Biochemist: A tyrosine is the lone aromatic residue on one patch of helices and loops in our target, small ribosomal subunit protein bS6 from Chloroflexota.

The target reads: MDQIRKYELVMAITPMSNEDEINSVLEKIESYINKNGGELTERDNWGIKRLSYPIQKSNEGNYVRTLFSLQASAVKELEVMLNLTEEVLLHMVSKV

The starting nanobody reads: QVQLAESGGGLVQAGGSLRLSCAASGRTFSSLAMGWFRQAPGKERDFVAGIFVDIGVAYYADSVKGRFTITRDNYKNTLYLQMDSLKPEDTAVYYCKGRGFNAVLGYLEHVWGQGTLVTVSS

In silico complex, binder last:
């Protein structure tokens, strides 16, 4: 039995990314969510913020917050994708 | 410092199978993903498959789902890509990717192997 739950994704995108690269990452996430029976309900651009420690030569990240619903198993697959995406410096997924 | 070395590429007929290996040396993190990418001539490097080693959750590109399987051998510290039902469009240099802490530079970075060529003839 697969349970759809509500989640918050916060990710820091490298400030070295241009607008097209950022949009490509965001589109991949939304497409994945929709393809897997979920729904993206809100997306907030939090802007450039300092990181607690440098990641991939960056001391800052462009923070984007996404609210969505999705099956728990599909969230883990999404995290694999994000972990291997160079533009994404870090991510955190929390249940809402 | 983490180093990745791919092997197992070669020439194979369409419909055939190959198993790629990626030997990791240095300190790796089981809580991070490892994966495979490929680059066909004149194209950008594309994602193929990724896995969180500690929990075994895998993610695949649509073009390889059901044909490719990503695994890791805990005893050999080696990442594998089993490629079945190969097609000519699978022809590419295959790269292993991971994440490692760069002690010289003091931050976490993506690490690539040197690549292994897979050629699928019709």
């Amino acid at each position: 039995m697969d349970q759809i739950r509500k989640y918050e994704l916060v990710m820091a995108i490298t400030p070295m990314s241009n607008e097209d690269e950022i949009n490509s990452v965001l589109e991949k996430i939304e497409s994945y969510i929709n393809k897997n029976g979920g729904e993206l309900t809100e997306r907030d651009n939090w802007g450039i913020k300092r990181l607690s420690y440098p990641i991939q030569k960056s001391n800052e990240g462009n923070y984007v917050r996404t609210l969505f619903s999705l099956q728990a198993s599909a969230v883990k697959e999404l995290e694999v994708m994000l972990n291997l995406t160079e533009e994404v410096l870090l991510h955190m997924v929390s249940k809402v | 410092q983490v180093q990745l070395a791919e092997s197992g590429g070669g020439l194979v007929q369409a419909g055939g199978s190959l198993r790629l290996s990626c030997a990791a040396s240095g300190r790796t993190f089981s809580s991070l993903a490892m994966g495979w990418f490929r680059q066909a001539p004149g194209k950008e490097r594309d994602f193929v498959a990724g896995i969180f080693v500690d929990i075994g959750v895998a993610y695949y590109a649509d073009s390889v789902k059901g044909r490719f399987t990503i695994t890791r051998d805990n005893y050999k510290n080696t990442l594998y890509l089993q490629m079945d039902s190969l097609k000519p469009e699978d022809t590419a240099v295959y790269y292993c990717k991971g994440r490692g802490f760069n002690a010289v530079l003091g931050y976490l970075e993506h690490v690539w192997g040197q690549g292994t060529l897979v050629t699928v003839s019709s």

Structural biologist: Every structure and binding effect here is computed, not measured in a laboratory. Numbering is sequential along each chain, not by an antibody scheme.

Biochemist: Hypothetically, would G50→I and F52→Y, in the binder's CDR2, make binding worse or better?

Structural biologist: Worse, by prediction. Neither this design nor the starting nanobody has a reliable pose, so contacts cannot explain it.

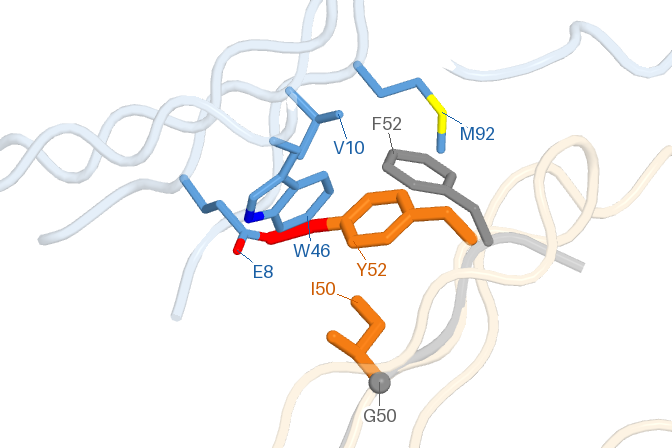
G50→I and F52→Y (old side chains gray, new orange) with target E8, V10, W46 and M92 (blue), the old binder overlaid on the new pose. Each close-up shows one of several predicted models, with close polar atoms joined by dashes; the text follows the consensus of the predictions, so the two can differ.

Biochemist: Is the starting binder improved by G50→W with H110→Y in CDR3?

Structural biologist: It appears not; predicted binding worsens. Both add aromatic bulk, but placement remains too uncertain to interpret.

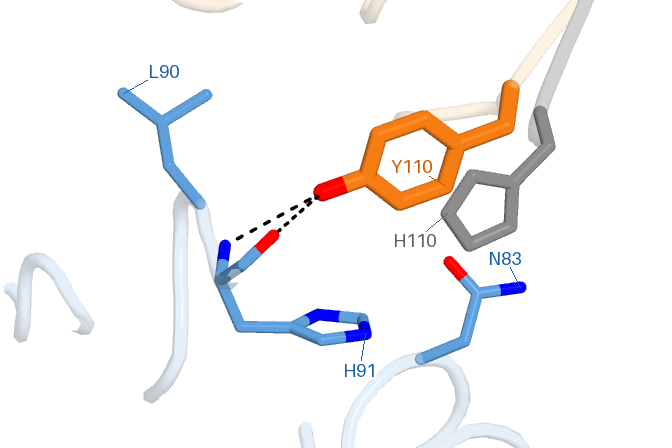
H110→Y with target N83, L90 and H91, the old binder overlaid on the new pose.

Biochemist: If F52→L were the only difference, would binding remain the same?

Structural biologist: No, it is predicted to increase greatly. The binder now adopts a defined pose, with its L52 against V80 on a target helix. Leucine may fit where a rigid ring cannot. This becomes the current lead.

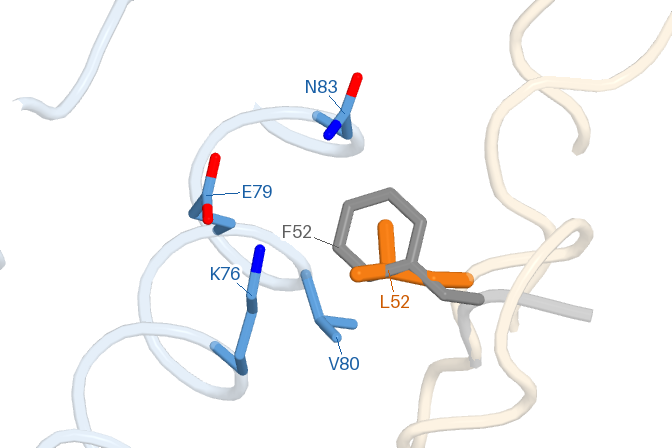
F52→L with target K76, E79, V80 and N83.

Biochemist: Would A58→T in CDR2 and Y107→S in CDR3 give a stronger or weaker candidate?

Structural biologist: Stronger, as modelled, and both are kept. Binder Y107 lay against target Q56 and K57, whereas serine hydrogen-bonds to the Q56 backbone. Binder position 58 stays marginal, while binder V57 gains packing against target V80. Neither mutation can be credited alone.

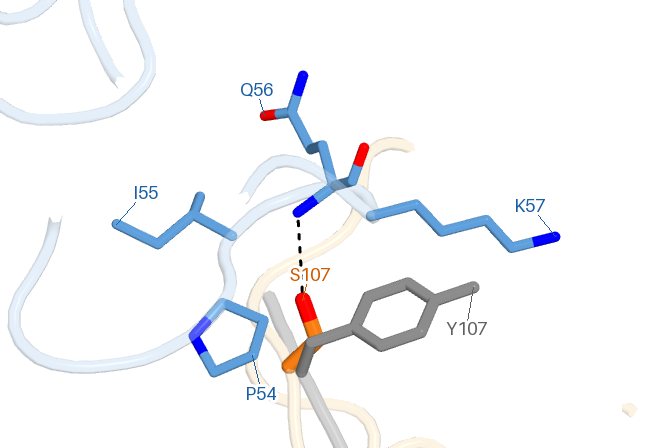
Y107→S with target P54, I55, Q56 and K57.

Biochemist: Would L52→A with R99→Y in CDR3 make binding worse or better?

Structural biologist: Far worse, by prediction. Leucine covered target V80 and N83; alanine scarcely reaches V80. Tyrosine keeps arginine's hydrogen bond to the target's L89 backbone and rests on N83, but loses the bonds to Q56 and the N83 backbone. Binder K97 also loses its salt bridge to target E86.

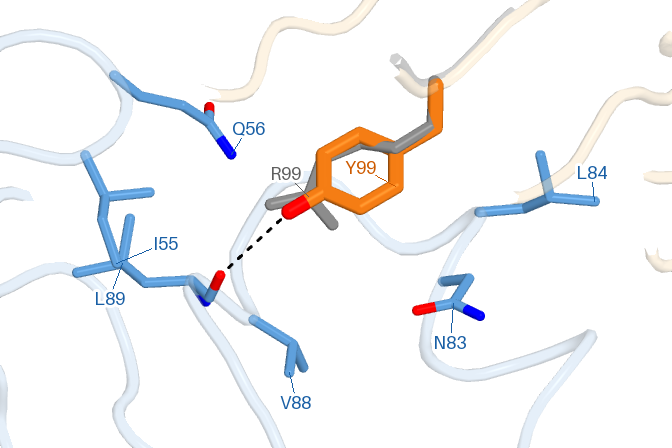
R99→Y with target I55, Q56, N83, L84, V88 and L89.

Biochemist: Is the binder improved by G35→S, Y59→G and K97→R, one in each CDR?

Structural biologist: It appears not; predicted binding falls sharply, and the pose becomes uncertain. Binder Y59 had covered target Y32, E77, V80 and M81, which glycine cannot do. Binder K97 had bonded to target E86 and the L84 backbone, while binder G35 grazed that leucine. Any of the three could be responsible.

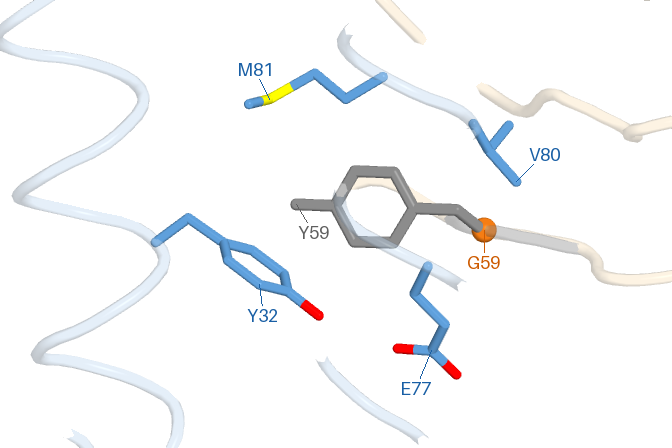
Y59→G with target Y32, E77, V80 and M81, the variant overlaid on the earlier pose.

Biochemist: With only L32→I in CDR1 and L108→F in CDR3, would binding remain the same?

Structural biologist: Yes, it is expected to stay about the same, so neither is kept. Binder position 32 skims target N83 either way, and position 108 goes from brushing target I55 and Q56 to brushing Q56 alone.

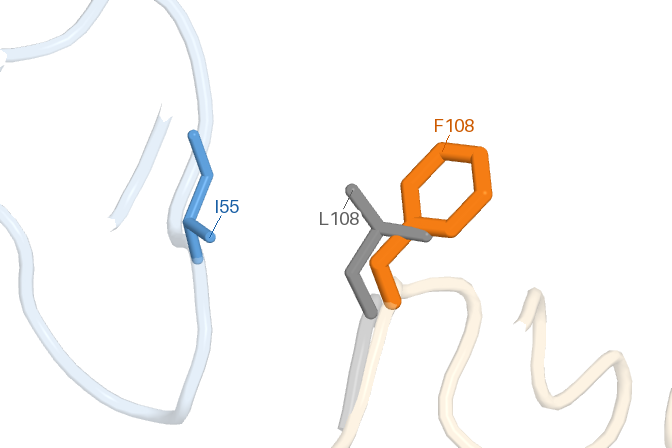
L108→F with target I55.

Biochemist: Would Y59→R alone give a stronger or weaker candidate?

Structural biologist: Much weaker, as modelled. Arginine stays against target V80 and M81 but gives up Y32 and E77. Binder L52 gains target E79, while binder R99 loses its bond to the target's N83 backbone. In this background, the ring apparently suits the helical surface better.

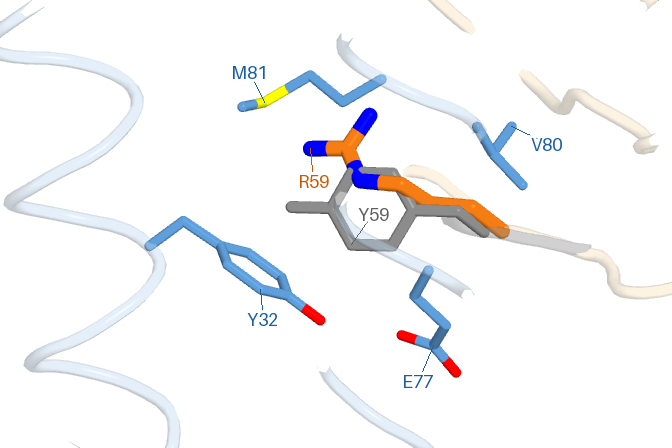
Y59→R with target Y32, E77, V80 and M81.

Biochemist: Would Y59→R together with I55→T in CDR2 and S107→M make binding worse or better?

Structural biologist: Better, by prediction, making this the current lead. Methionine trades serine's hydrogen bond for packing along target P54, Q56 and K57. Binder R59 now lies on target E77 as well as V80 and M81. Binder V57 loses target E77, and binder R99 loses its bond to target N83. Binder position 55 makes no lasting contact either way, so methionine plausibly offsets arginine's cost, though no design isolates it.

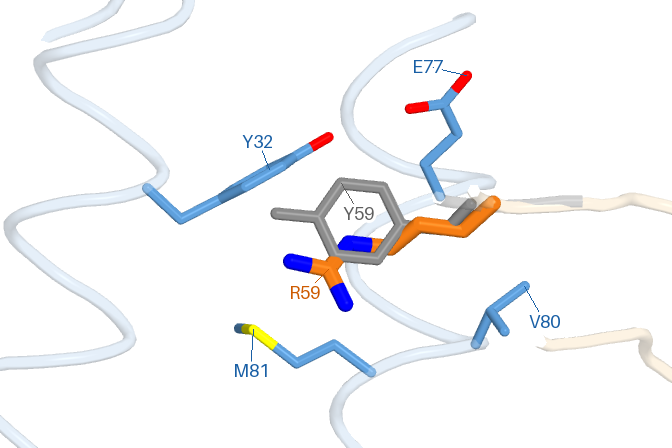
Y59→R with target Y32, E77, V80 and M81.

Biochemist: Is that lead improved by L52→V with E109→R in CDR3?

Structural biologist: It appears not; computed binding worsens greatly. The shorter valine keeps target V80 but loses N83, while position 109 only grazes target Q56 with either charge. Binder R99 also loses its bond to target Q56, and binder M107 leaves target P54. Leucine's reach may matter, but so may the charge reversal.

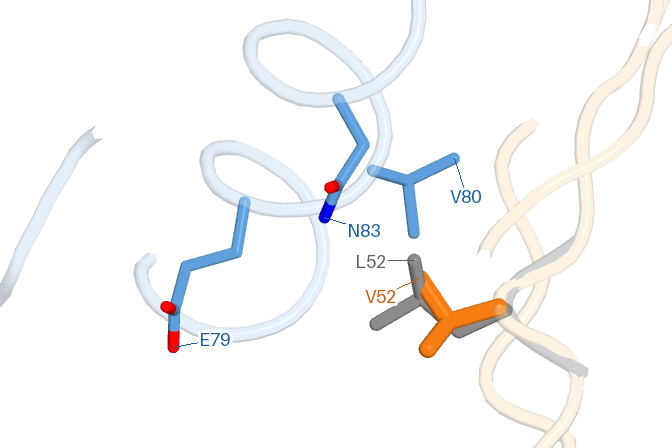
L52→V with target E79, V80 and N83.

Biochemist: If L32→I and CDR3's N102→D were the only differences, would binding remain the same?

Structural biologist: No, it is predicted to increase, and both carry forward. The contacts hardly explain why: binder I32 gains only a faint touch on target N83, and position 102 has no persistent partner before or after.

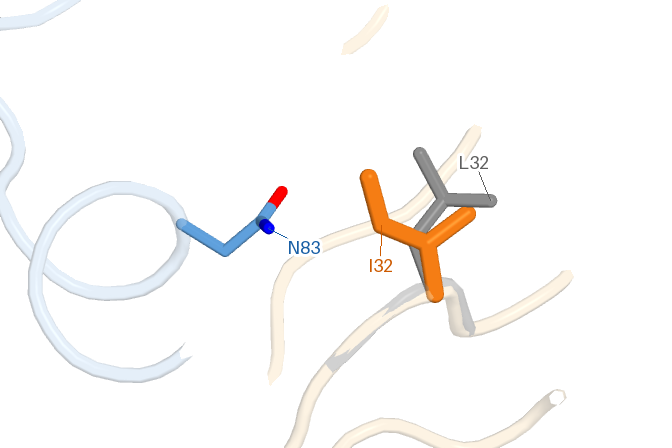
L32→I with target N83.

Biochemist: Would L108→I with E109→S be a stronger or weaker candidate?

Structural biologist: Weaker, the prediction suggests. Isoleucine preserves leucine's packing on target I55 and its backbone bond with Q56. Serine loses a glancing contact with target K57, and binder R99 shifts from target Q56 to N83. That shift might contribute, as might removing a negative charge near lysine.

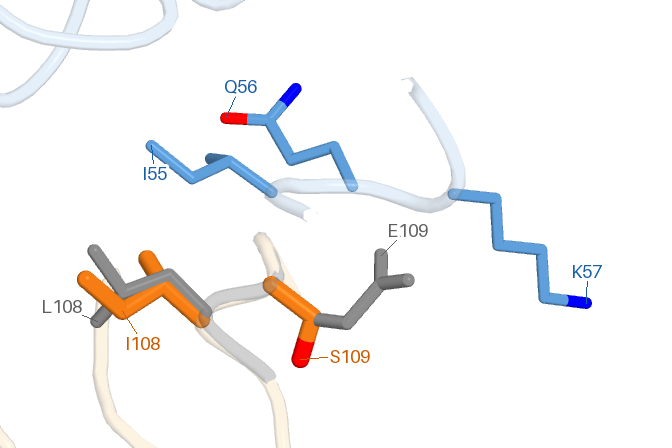
L108→I and E109→S with target I55, Q56 and K57.

Biochemist: Hypothetically, would G50→S, K97→E and R99→Y make binding worse or better?

Structural biologist: Worse, as modelled, and the pose changes. Binder S50 grazes target D44, where glycine grazed V80 and L84. Binder Y99 exchanges arginine's bonds for contacts with target E8, V10, W46 and M92. The salt bridge to target E86 is gone, and binder E97 sits near target E8, where like charges probably repel.

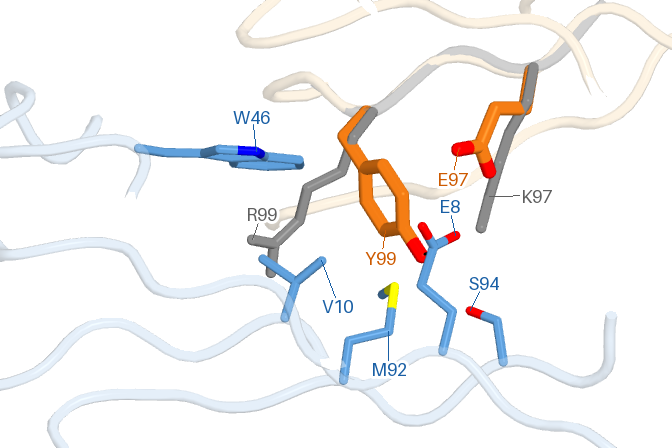
R99→Y and K97→E with target E8, V10, W46, M92 and S94, the old binder overlaid on the new pose.

Biochemist: Is the current lead improved by R59→Y and M107→S?

Structural biologist: It appears not; predicted binding worsens. Tyrosine regains target Y32, but serine only skims the target loop from P54 to K57. Losing methionine's packing there seems to outweigh whatever the ring restores.

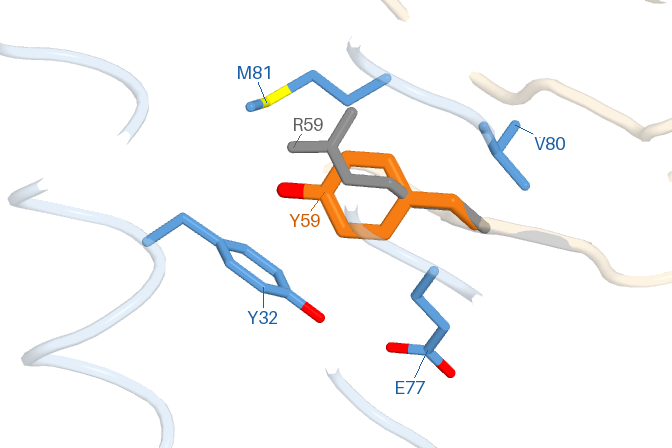
R59→Y with target Y32, E77, V80 and M81.

Biochemist: With just R59→N and L108→F, would binding remain the same?

Structural biologist: No, it is expected to decrease. Asparagine bonds to the target's E77 backbone but no longer reaches M81. Phenylalanine retains the backbone bond with target Q56 but loses packing on target I55. Although binder V57 gains target E77, binder A33 and M107 lose target N83 and P54, respectively. Reduced packing is a plausible cause.

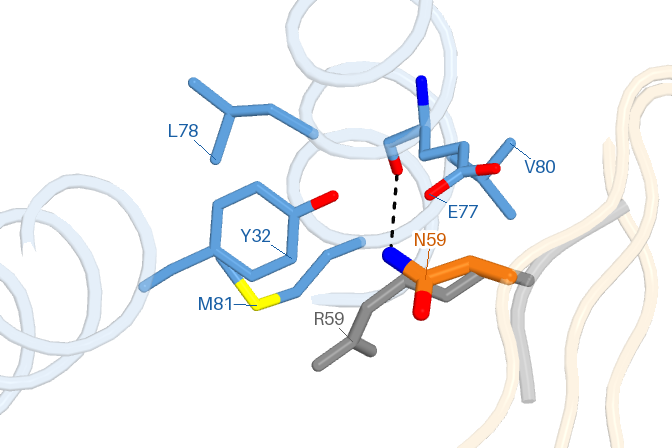
R59→N with target Y32, E77, L78, V80 and M81.

Biochemist: Would M107→L with H110→K be a stronger or weaker candidate?

Structural biologist: Far weaker, by prediction. Leucine keeps only target P54 of methionine's partners. Lysine reaches the target backbone at T85 and V88, but forfeits histidine's bond to Q56 and packing on L84. Binder F37 picks up that leucine, yet binder R99 moves from target Q56 to N83, and target E86 loses packing from binder K97 and a bond from binder W112. The polar network seems sensitive to rearrangement.

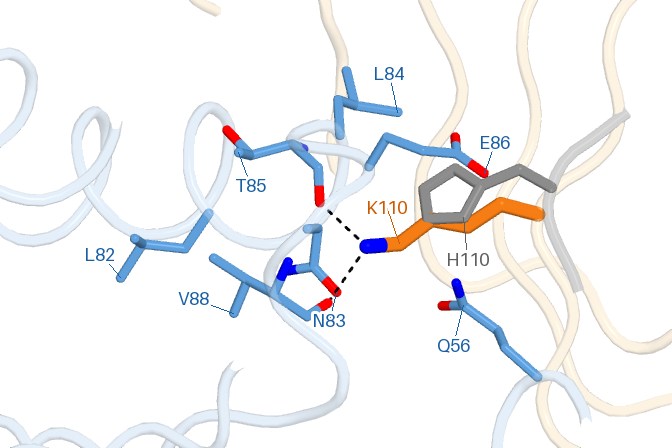
H110→K with target Q56, L82, N83, L84, T85, E86 and V88.

Biochemist: Which design comes out best?

Structural biologist: The one carrying L32→I, F52→L, I55→T, A58→T, Y59→R, N102→D and Y107→M. It is predicted to bind far better than the start, with a confidently modelled interface.

Its sequence is: QVQLAESGGGLVQAGGSLRLSCAASGRTFSSIAMGWFRQAPGKERDFVAGILVDTGVTRYADSVKGRFTITRDNYKNTLYLQMDSLKPEDTAVYYCKGRGFDAVLGMLEHVWGQGTLVTVSS

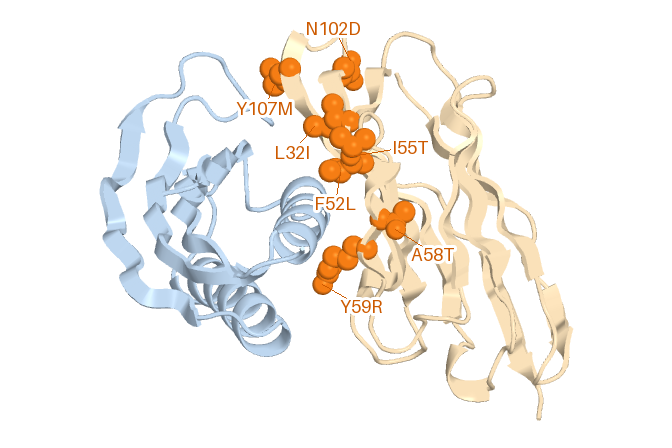
The final complex, with the target pale blue, the binder pale orange and side chains that differ from the start as orange spheres.

Biochemist: So what does this target want from a binder?

Structural biologist: The predictions favor aliphatic packing on the target helix around V80, N83 and L84, supplied by binder A33, L52 and V57. Binder position 59 seems to need enough reach for target M81: tyrosine serves, while arginine comes out ahead only alongside other mutations. On the target's P54 to K57 loop, they favor flexible methionine at binder 107, beside L108 with its backbone bond.

They also favor an intact polar network: binder K97 and W112 to target E86, binder R99 and H110 to target Q56, and binder D62 to target K35. They disfavor designs that put rings or shorter side chains at binder 52, shrink 59, or replace G50, K97, R99, E109 or H110, although most of those mutations come in combinations, leaving their individual costs uncertain.